# A nanobody against an HPt domain-containing protein from Aurantimonas manganoxydans

The starting design was a nanobody (VHH) modelled against a largely helical site on an HPt domain-containing protein from Aurantimonas manganoxydans.

Target: MVSLAHSLPDDAFPPAGEGALRSPSGQRPIDLVHLARQTAGDRSLEREVLGLFVRHLQLVGVRLETAGGLELRQIAHTLKGACRNVGAFPLADAAEASERSGFDAASLAALRAEVDETLGFVTRLAR

Starting nanobody: DVQLQASGGGSVQAGGSLRLSCVASQNISSFSFMGWYRQVPGSQRERVALIMGGLTSYAGSVEGRFTISRDNAKNSIYLQMNNLKPEDSAVYYCRAISEDSYWGQGTQVTVSS

Structure prediction before any mutation:
Amino acid sequence: MVSLAHSLPDDAFPPAGEGALRSPSGQRPIDLVHLARQTAGDRSLEREVLGLFVRHLQLVGVRLETAGGLELRQIAHTLKGACRNVGAFPLADAAEASERSGFDAASLAALRAEVDETLGFVTRLAR
Amino acid sequence: DVQLQASGGGSVQAGGSLRLSCVASQNISSFSFMGWYRQVPGSQRERVALIMGGLTSYAGSVEGRFTISRDNAKNSIYLQMNNLKPEDSAVYYCRAISEDSYWGQGTQVTVSS
Repeated sequence: MVSLAHSLPDDAFPPAGEGALRSPSGQRPIDLVHLARQTAGDRSLEREVLGLFVRHLQLVGVRLETAGGLELRQIAHTLKGACRNVGAFPLADAAEASERSGFDAASLAALRAEVDETLGFVTRLAR
Repeated sequence: DVQLQASGGGSVQAGGSLRLSCVASQNISSFSFMGWYRQVPGSQRERVALIMGGLTSYAGSVEGRFTISRDNAKNSIYLQMNNLKPEDSAVYYCRAISEDSYWGQGTQVTVSS
């Protein structure tokens, strides 16, 4: 009497490709929950940390236009650490990808684009 | 629980230098942010310096005179204070922040004219 003809439960299938098509991680430039957790809910500290991060990204944007060799490695290293502290995980990943590729043109272009996107995001938050 | 011990305060004449130390009971690499604060009686605690990885930030009144640094091998942060002024006199506190905030006991800095 048991029927096996009924369809599988609707919840047996994951949602189709939403995050994988346009944003593989689905992350915004900064994970604001992470930032709030890392600053222990101190809003004054959050503002200062983001301000410090914005100033750093502006410098990186300028230096990436002309940097090579050791300076690129130093930029990527420092950027990864700062990004992981504030929750800028897509940018941290782009910096790491550039290191792994030996700073090839494609990875540097992607890194510059992610710097700009992250800076734009934080600037819109600060308005 | 995390314990922070600040030291290195003392009395110095204006123009002098002091170096504050803050030693943590656990590996400081586990803290996203560390900093130095100061307080005079009757005032709120003021942030003096912040360190986040390789990045540093300072209160405007101390920029160019004070330097925060970090030594993971010694589980310590430092505040090098140069060209001290009487208005720098305060109790100085270190702070370590991750998901919780921890404070050291204060160390008194007194700068005489």

Every structure and outcome here came from computation, and none from an assay. Residues are numbered sequentially along each chain, without an antibody numbering scheme.

The binder's F33 (CDR1), L50, M52 and L55 (CDR2) and I97 (CDR3) covered a mostly nonpolar target surface that included T39, L45, V49, L52, A82 and V86. Around it, binder R47 and R95 formed salt bridges with target E48 and D42, while binder S32 and S57 hydrogen-bonded to target Q38 and E48. Each round mutated the best design so far, called the template.

## Round 1: T56→A

With T56→A, predicted binding stayed put. This CDR2 residue only grazed target L52, as either threonine or alanine, so its hydroxyl and branching probably contributed little. The template was kept.

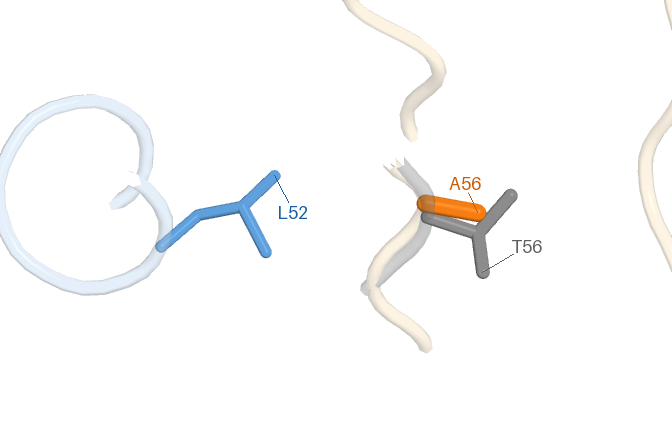
T56→A beside target L52, with the old side chain gray, the new one orange and target residues blue. Throughout, dashed lines are the polar contacts of just the one model drawn; only those that persist from model to model count as bonds in the text.

## Round 2: L55→T + E99→L

The predicted affinity of L55→T + E99→L came out behind the template. Binder L55 had packed against target L52, H56 and A82, whereas the shorter, more polar threonine only brushed L52 and L59. In CDR3, leucine gave up E99's packing on target R37 for a faint contact with Q38. The pose shifted, and the salt bridge from binder R95 to target D42 was lost. Neither mutation could be blamed alone, and both were dropped.

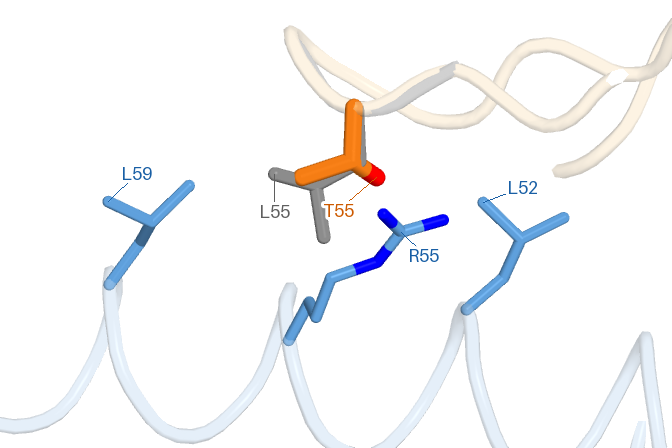
L55→T with target L52, R55 and L59, the old binder laid onto the new pose.

## Round 3: L50→E + L55→K

L50→E + L55→K strongly destabilized the modelled complex and was discarded. No reliable pose emerged, so the new contacts were unknown. Binder L50 had rested on target L45 and E48, and binder L55 on target L52, H56 and A82. Burying charges there would plausibly be costly, particularly a glutamate beside target E48.

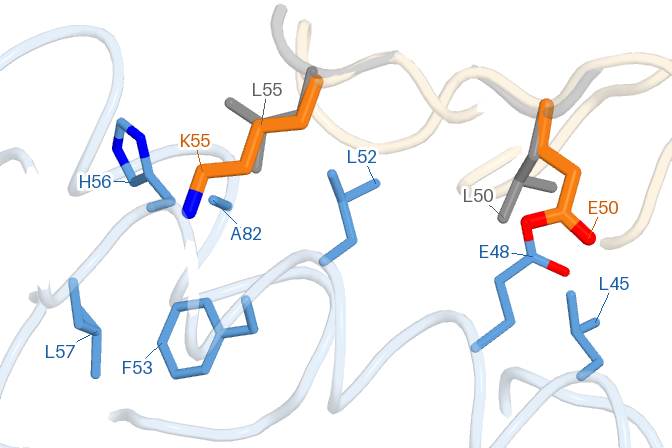
L50→E + L55→K laid onto the earlier pose, with target L45, E48, L52, F53, H56, L57 and A82.

## Round 4: L55→A

L55→A was expected to weaken the complex and was not kept. Alanine lost the leucine's packing on target H56 and A82 and hardly reached L52. The pose shifted, with binder F33 leaving target Q38 and T39, and binder M52 trading target N85 for F53. This single mutation suggested that nonpolar bulk at position 55 helped seat the whole nanobody.

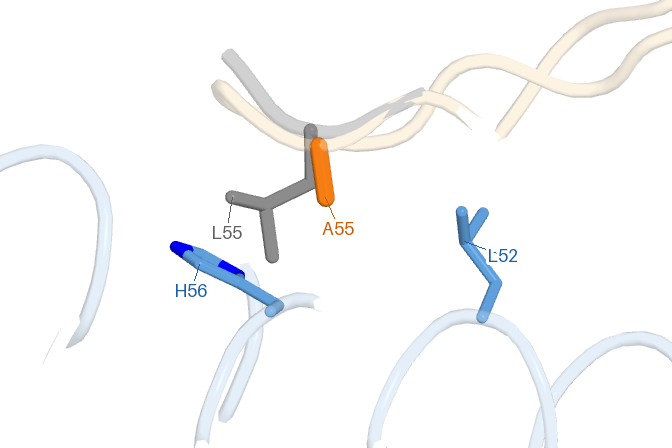
L55→A with target L52 and H56, the old binder laid onto the new pose.

## Round 5: D100→E

Given D100→E, the model expected improved binding. The mutation lengthened a CDR3 side chain while keeping its charge. Both residues made only marginal contact with A40 in a target loop, so the contacts did not explain the gain. This variant became the template.

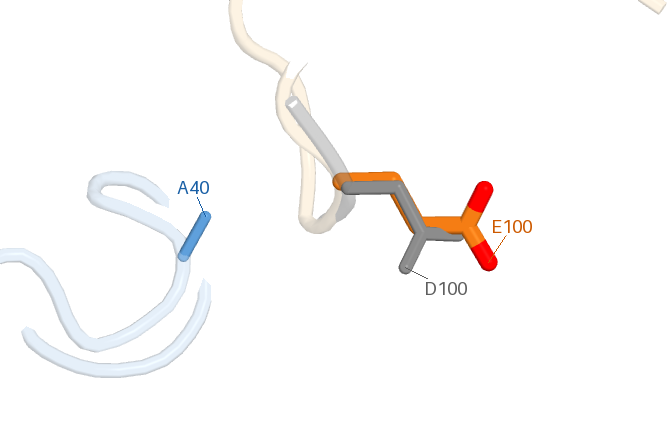
D100→E beside target A40.

## Round 6: S98→N

Predicted binding held level with S98→N. The CDR3 serine had skimmed target Q38, and asparagine made no lasting contact with the target. Position 98 appeared peripheral, and serine was retained.

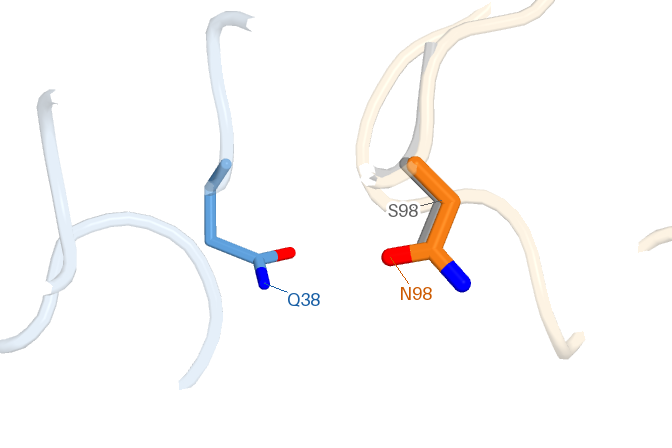
S98→N beside target Q38.

## Round 7: I97→E

The computed affinity of I97→E fell far behind the template. The CDR3 isoleucine had packed on target T39 and L45, but glutamate merely brushed Q38 and A40. Binder F33 also lost its packing on target Q38 and T39, and binder R95 its salt bridge to target D42. A carboxylate probably suited this nonpolar spot poorly and unsettled its neighbours. Isoleucine stayed.

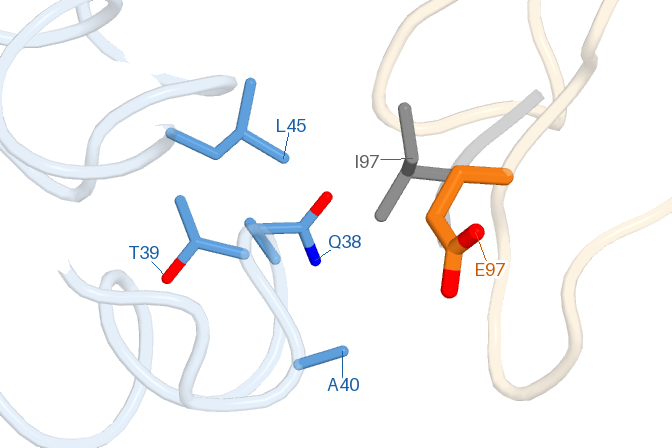
I97→E with target Q38, T39, A40 and L45.

## Round 8: G54→D + E99→G

G54→D + E99→G stabilized the modelled complex. In CDR2, aspartate just reached target T78, where glycine had made no consistent contact. In CDR3, E99 had packed on target R37 and shared a backbone hydrogen bond with it, while glycine only skimmed R37, Q38 and A40. Binder S57 gained packing on target E48, and binder L55 lost it on target A82. These contacts offered no clear reason for the gain, and both mutations entered the template without separate credit.

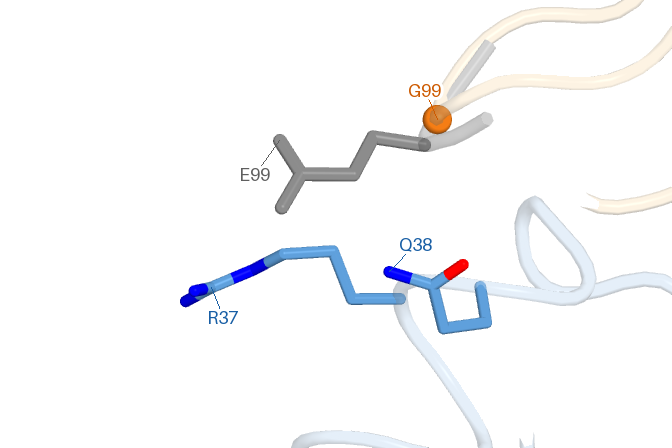
E99→G with target R37 and Q38.

## Round 9: S32→K + S57→V + G99→Y + E100→P

S32→K + S57→V + G99→Y + E100→P was expected to weaken the complex greatly. Binder K32 packed on target Q38 and N85 but lost the serine's hydrogen bonds to them. Binder V57 kept packing on target L52 but lacked the hydroxyl that had bonded to target E48 and R55. In CDR3, Y99 settled on target A40 and P100 had no lasting contact. Crowding or lost polar contacts could have contributed, but no single cause was separable. The set was discarded.

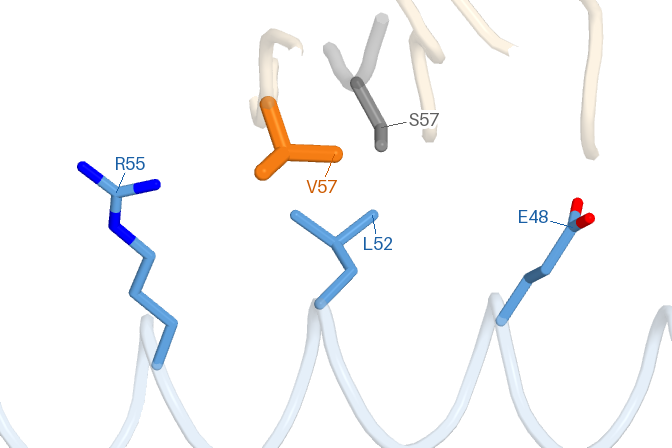
S57→V with target E48, L52 and R55.

## Round 10: S57→E

Given S57→E, the model expected diminished binding. The CDR2 glutamate formed a salt bridge with target R55 and still packed on L52, but the serine's hydrogen bond and packing with target E48 disappeared. A longer, acidic side chain near E48 may have cost more than the salt bridge returned. The template was unchanged.

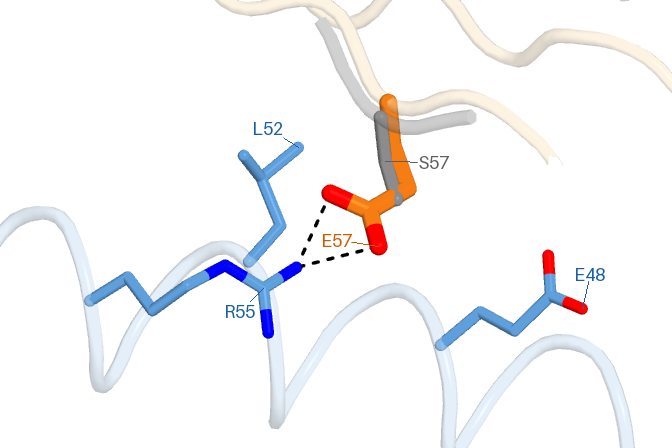
S57→E with target E48, L52 and R55.

## Round 11: S32→G + F33→L

Predicted binding went down with S32→G + F33→L, both in CDR1. Glycine lost the serine's hydrogen bonds to target Q38 and N85. Leucine kept the phenylalanine's packing on target V49 and added L45, but no longer covered Q38 and T39. Either mutation could have loosened the hold around target Q38, and neither was kept.

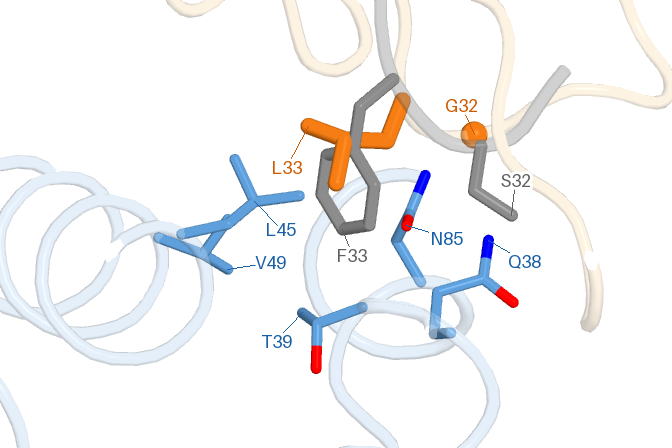
S32→G + F33→L with target Q38, T39, L45, V49 and N85.

## Round 12: S32→A + S57→G

The predicted affinity of S32→A + S57→G came out about even with the template. Binder A32 replaced the hydrogen bond to target Q38 with packing and kept the backbone bond to N85. Binder G57 gave up hydrogen bonds to target E48 and R55 and only grazed L52. Unless the effects cancelled, neither hydroxyl was essential, and small size may have mattered more. Both serines stayed.

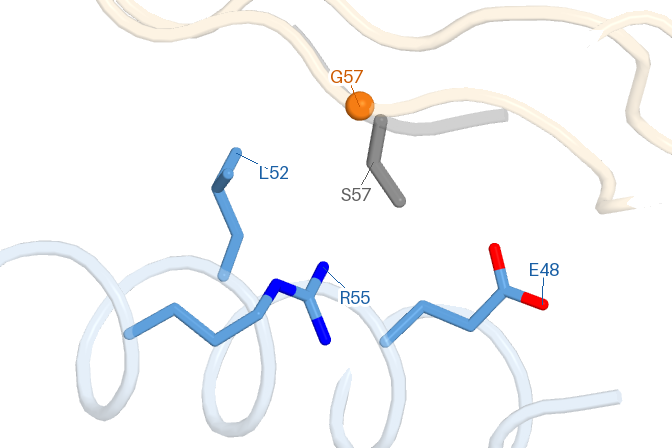
S57→G with target E48, L52 and R55.

## Round 13: I97→V

I97→V stabilized the modelled complex and was carried forward. In this template the isoleucine packed only on target L45, whereas valine packed on both T39 and L45. Binder L50 also gained target V49, although binder S57 lost its packing on target E48. Alongside the glutamate result, this suggested that position 97 needed a nonpolar side chain and that a slightly smaller one fitted better.

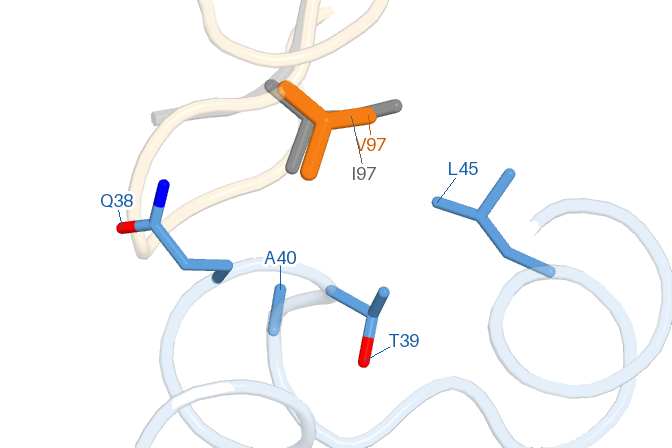
I97→V with target Q38, T39, A40 and L45.

## Round 14: S32→L

S32→L was expected to weaken the complex severely and was dropped. Leucine packed on target Q38 and N85 but lost the hydrogen bonds to both. Binder F33 came off target Q38 and T39, and binder L50 off target V49. Since alanine had been tolerated in round 12, bulk seemed a likelier problem than the missing hydroxyl, consistent with the lysine variant in round 9.

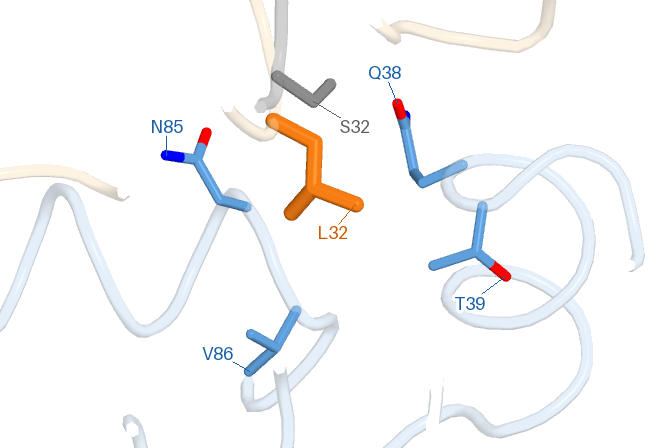
S32→L with target Q38, T39, N85 and V86.

## Round 15: L55→I + S57→G

Given L55→I + S57→G, the model expected essentially unaltered binding. Binder I55 preserved the leucine's packing on target L52 and H56 and added T78, while binder G57 gave up most of the serine's contact with target L52. The changes may have offset each other, or both may have been minor. The template was kept.

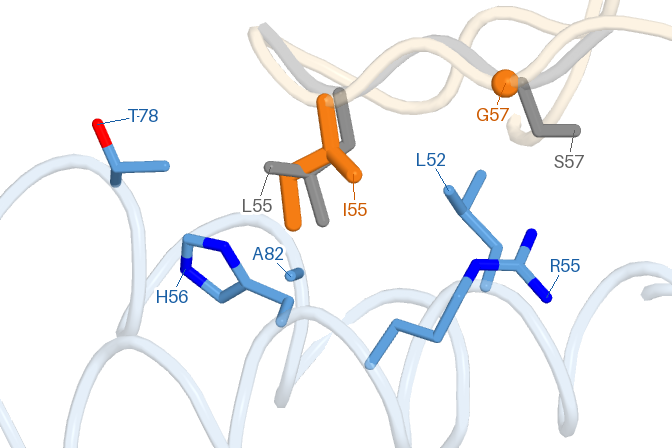
L55→I + S57→G with target L52, R55, H56, T78 and A82.

## Round 16: M34→L + G53→E + L55→I + S57→G

Predicted binding went up with M34→L + G53→E + L55→I + S57→G, and all were carried forward. Binder I55 and G57 made the same contacts as in round 15, which pointed to the added pair, although their shares remained unknown. CDR1 position 34 had no sustained target contact with either residue, so any effect there was probably indirect.

In CDR2, G53 had only brushed target N85, whereas E53 packed on target G81 and A82. Such small helix residues plausibly left room for a long side chain. Binder S32 also gained packing and another hydrogen bond with target N85, and binder L50 reached target L52.

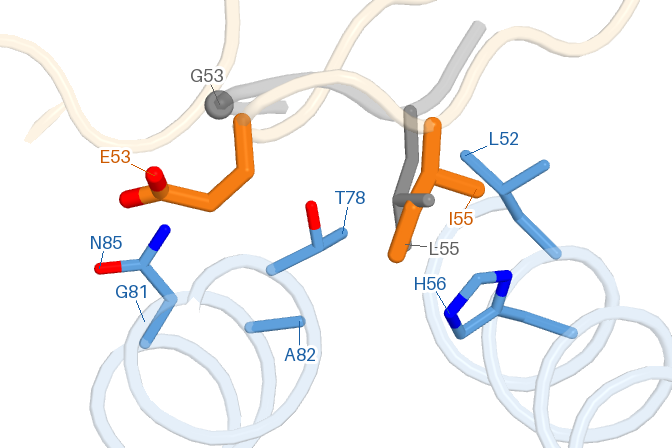
G53→E + L55→I with target L52, H56, T78, G81, A82 and N85.

## Round 17: I55→V + G57→K

The computed affinity of I55→V + G57→K came out far behind the template, and both were dropped. Binder V55 kept target L52 and H56 but fell short of T78. Binder K57 packed on target L52 and formed a salt bridge with E48, yet it also brought bulk and positive charge near target R55. Either mutation could have been responsible. As in round 10, a new salt bridge from position 57 came with no net predicted benefit.

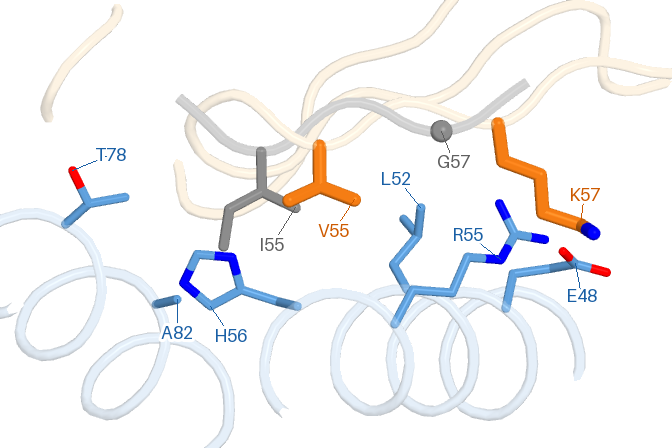
I55→V + G57→K with target E48, L52, R55, H56, T78 and A82.

## Round 18: D54→A

D54→A left the modelled complex about as stable as before. Both CDR2 side chains only skimmed target T78, so the carboxylate seemed dispensable in this template. Aspartate was retained.

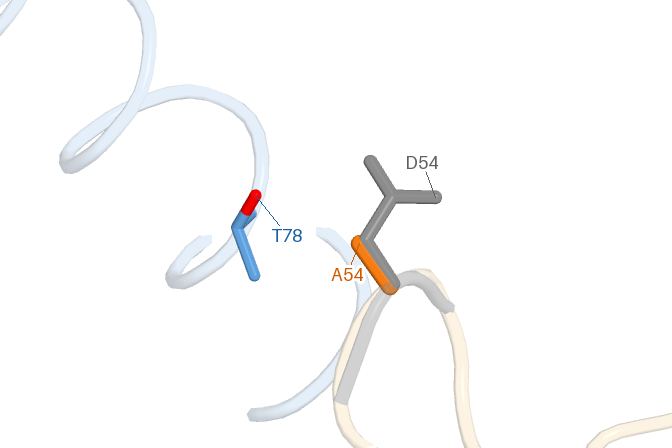
D54→A beside target T78.

## The final design

The best design was the round 16 variant, carrying M34→L + G53→E + G54→D + L55→I + S57→G + I97→V + E99→G + D100→E. It was predicted to bind far better than the start, with a confidently modelled interface.

Final nanobody: DVQLQASGGGSVQAGGSLRLSCVASQNISSFSFLGWYRQVPGSQRERVALIMEDITGYAGSVEGRFTISRDNAKNSIYLQMNNLKPEDSAVYYCRAVSGESYWGQGTQVTVSS

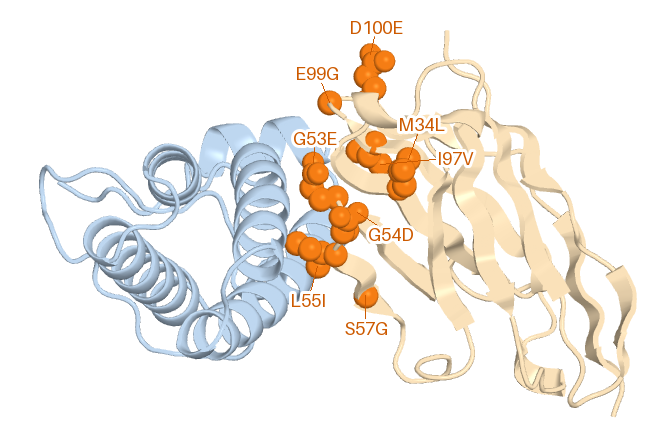
The whole final complex, with the target pale blue, the binder pale orange and side chains that differ from the start as orange spheres.

## What this target wants

The predictions favored a closely fitted nonpolar core. Binder position 55 did best with leucine or isoleucine against target L52 and H56, and position 97 with valine against target T39 and L45. Binder F33 covered target Q38, T39, V49 and N85, while binder L50 spanned target L45 to L52 and binder M52 lay on target A82, N85 and V86. These last three were never mutated alone, so their roles rested mainly on contacts.

At the rim, the predictions favored small residues: serine or perhaps alanine at binder position 32, and serine or glycine at 57. The best design retained the salt bridges from binder R47 to target E48 and from binder R95 to target D42. It also had glutamate at 53 against target G81 and A82, and glycine at 99 sharing a backbone hydrogen bond with target Q38, though neither mutation was tested alone. Glutamate was preferred to aspartate at 100 for unclear reasons, while 54, 56 and 98 tolerated the single swaps tried.

The predictions disfavored charge in the nonpolar core, a shortened side chain at binder position 55, bulk at 32, and long charged residues at 57, even when those formed a salt bridge.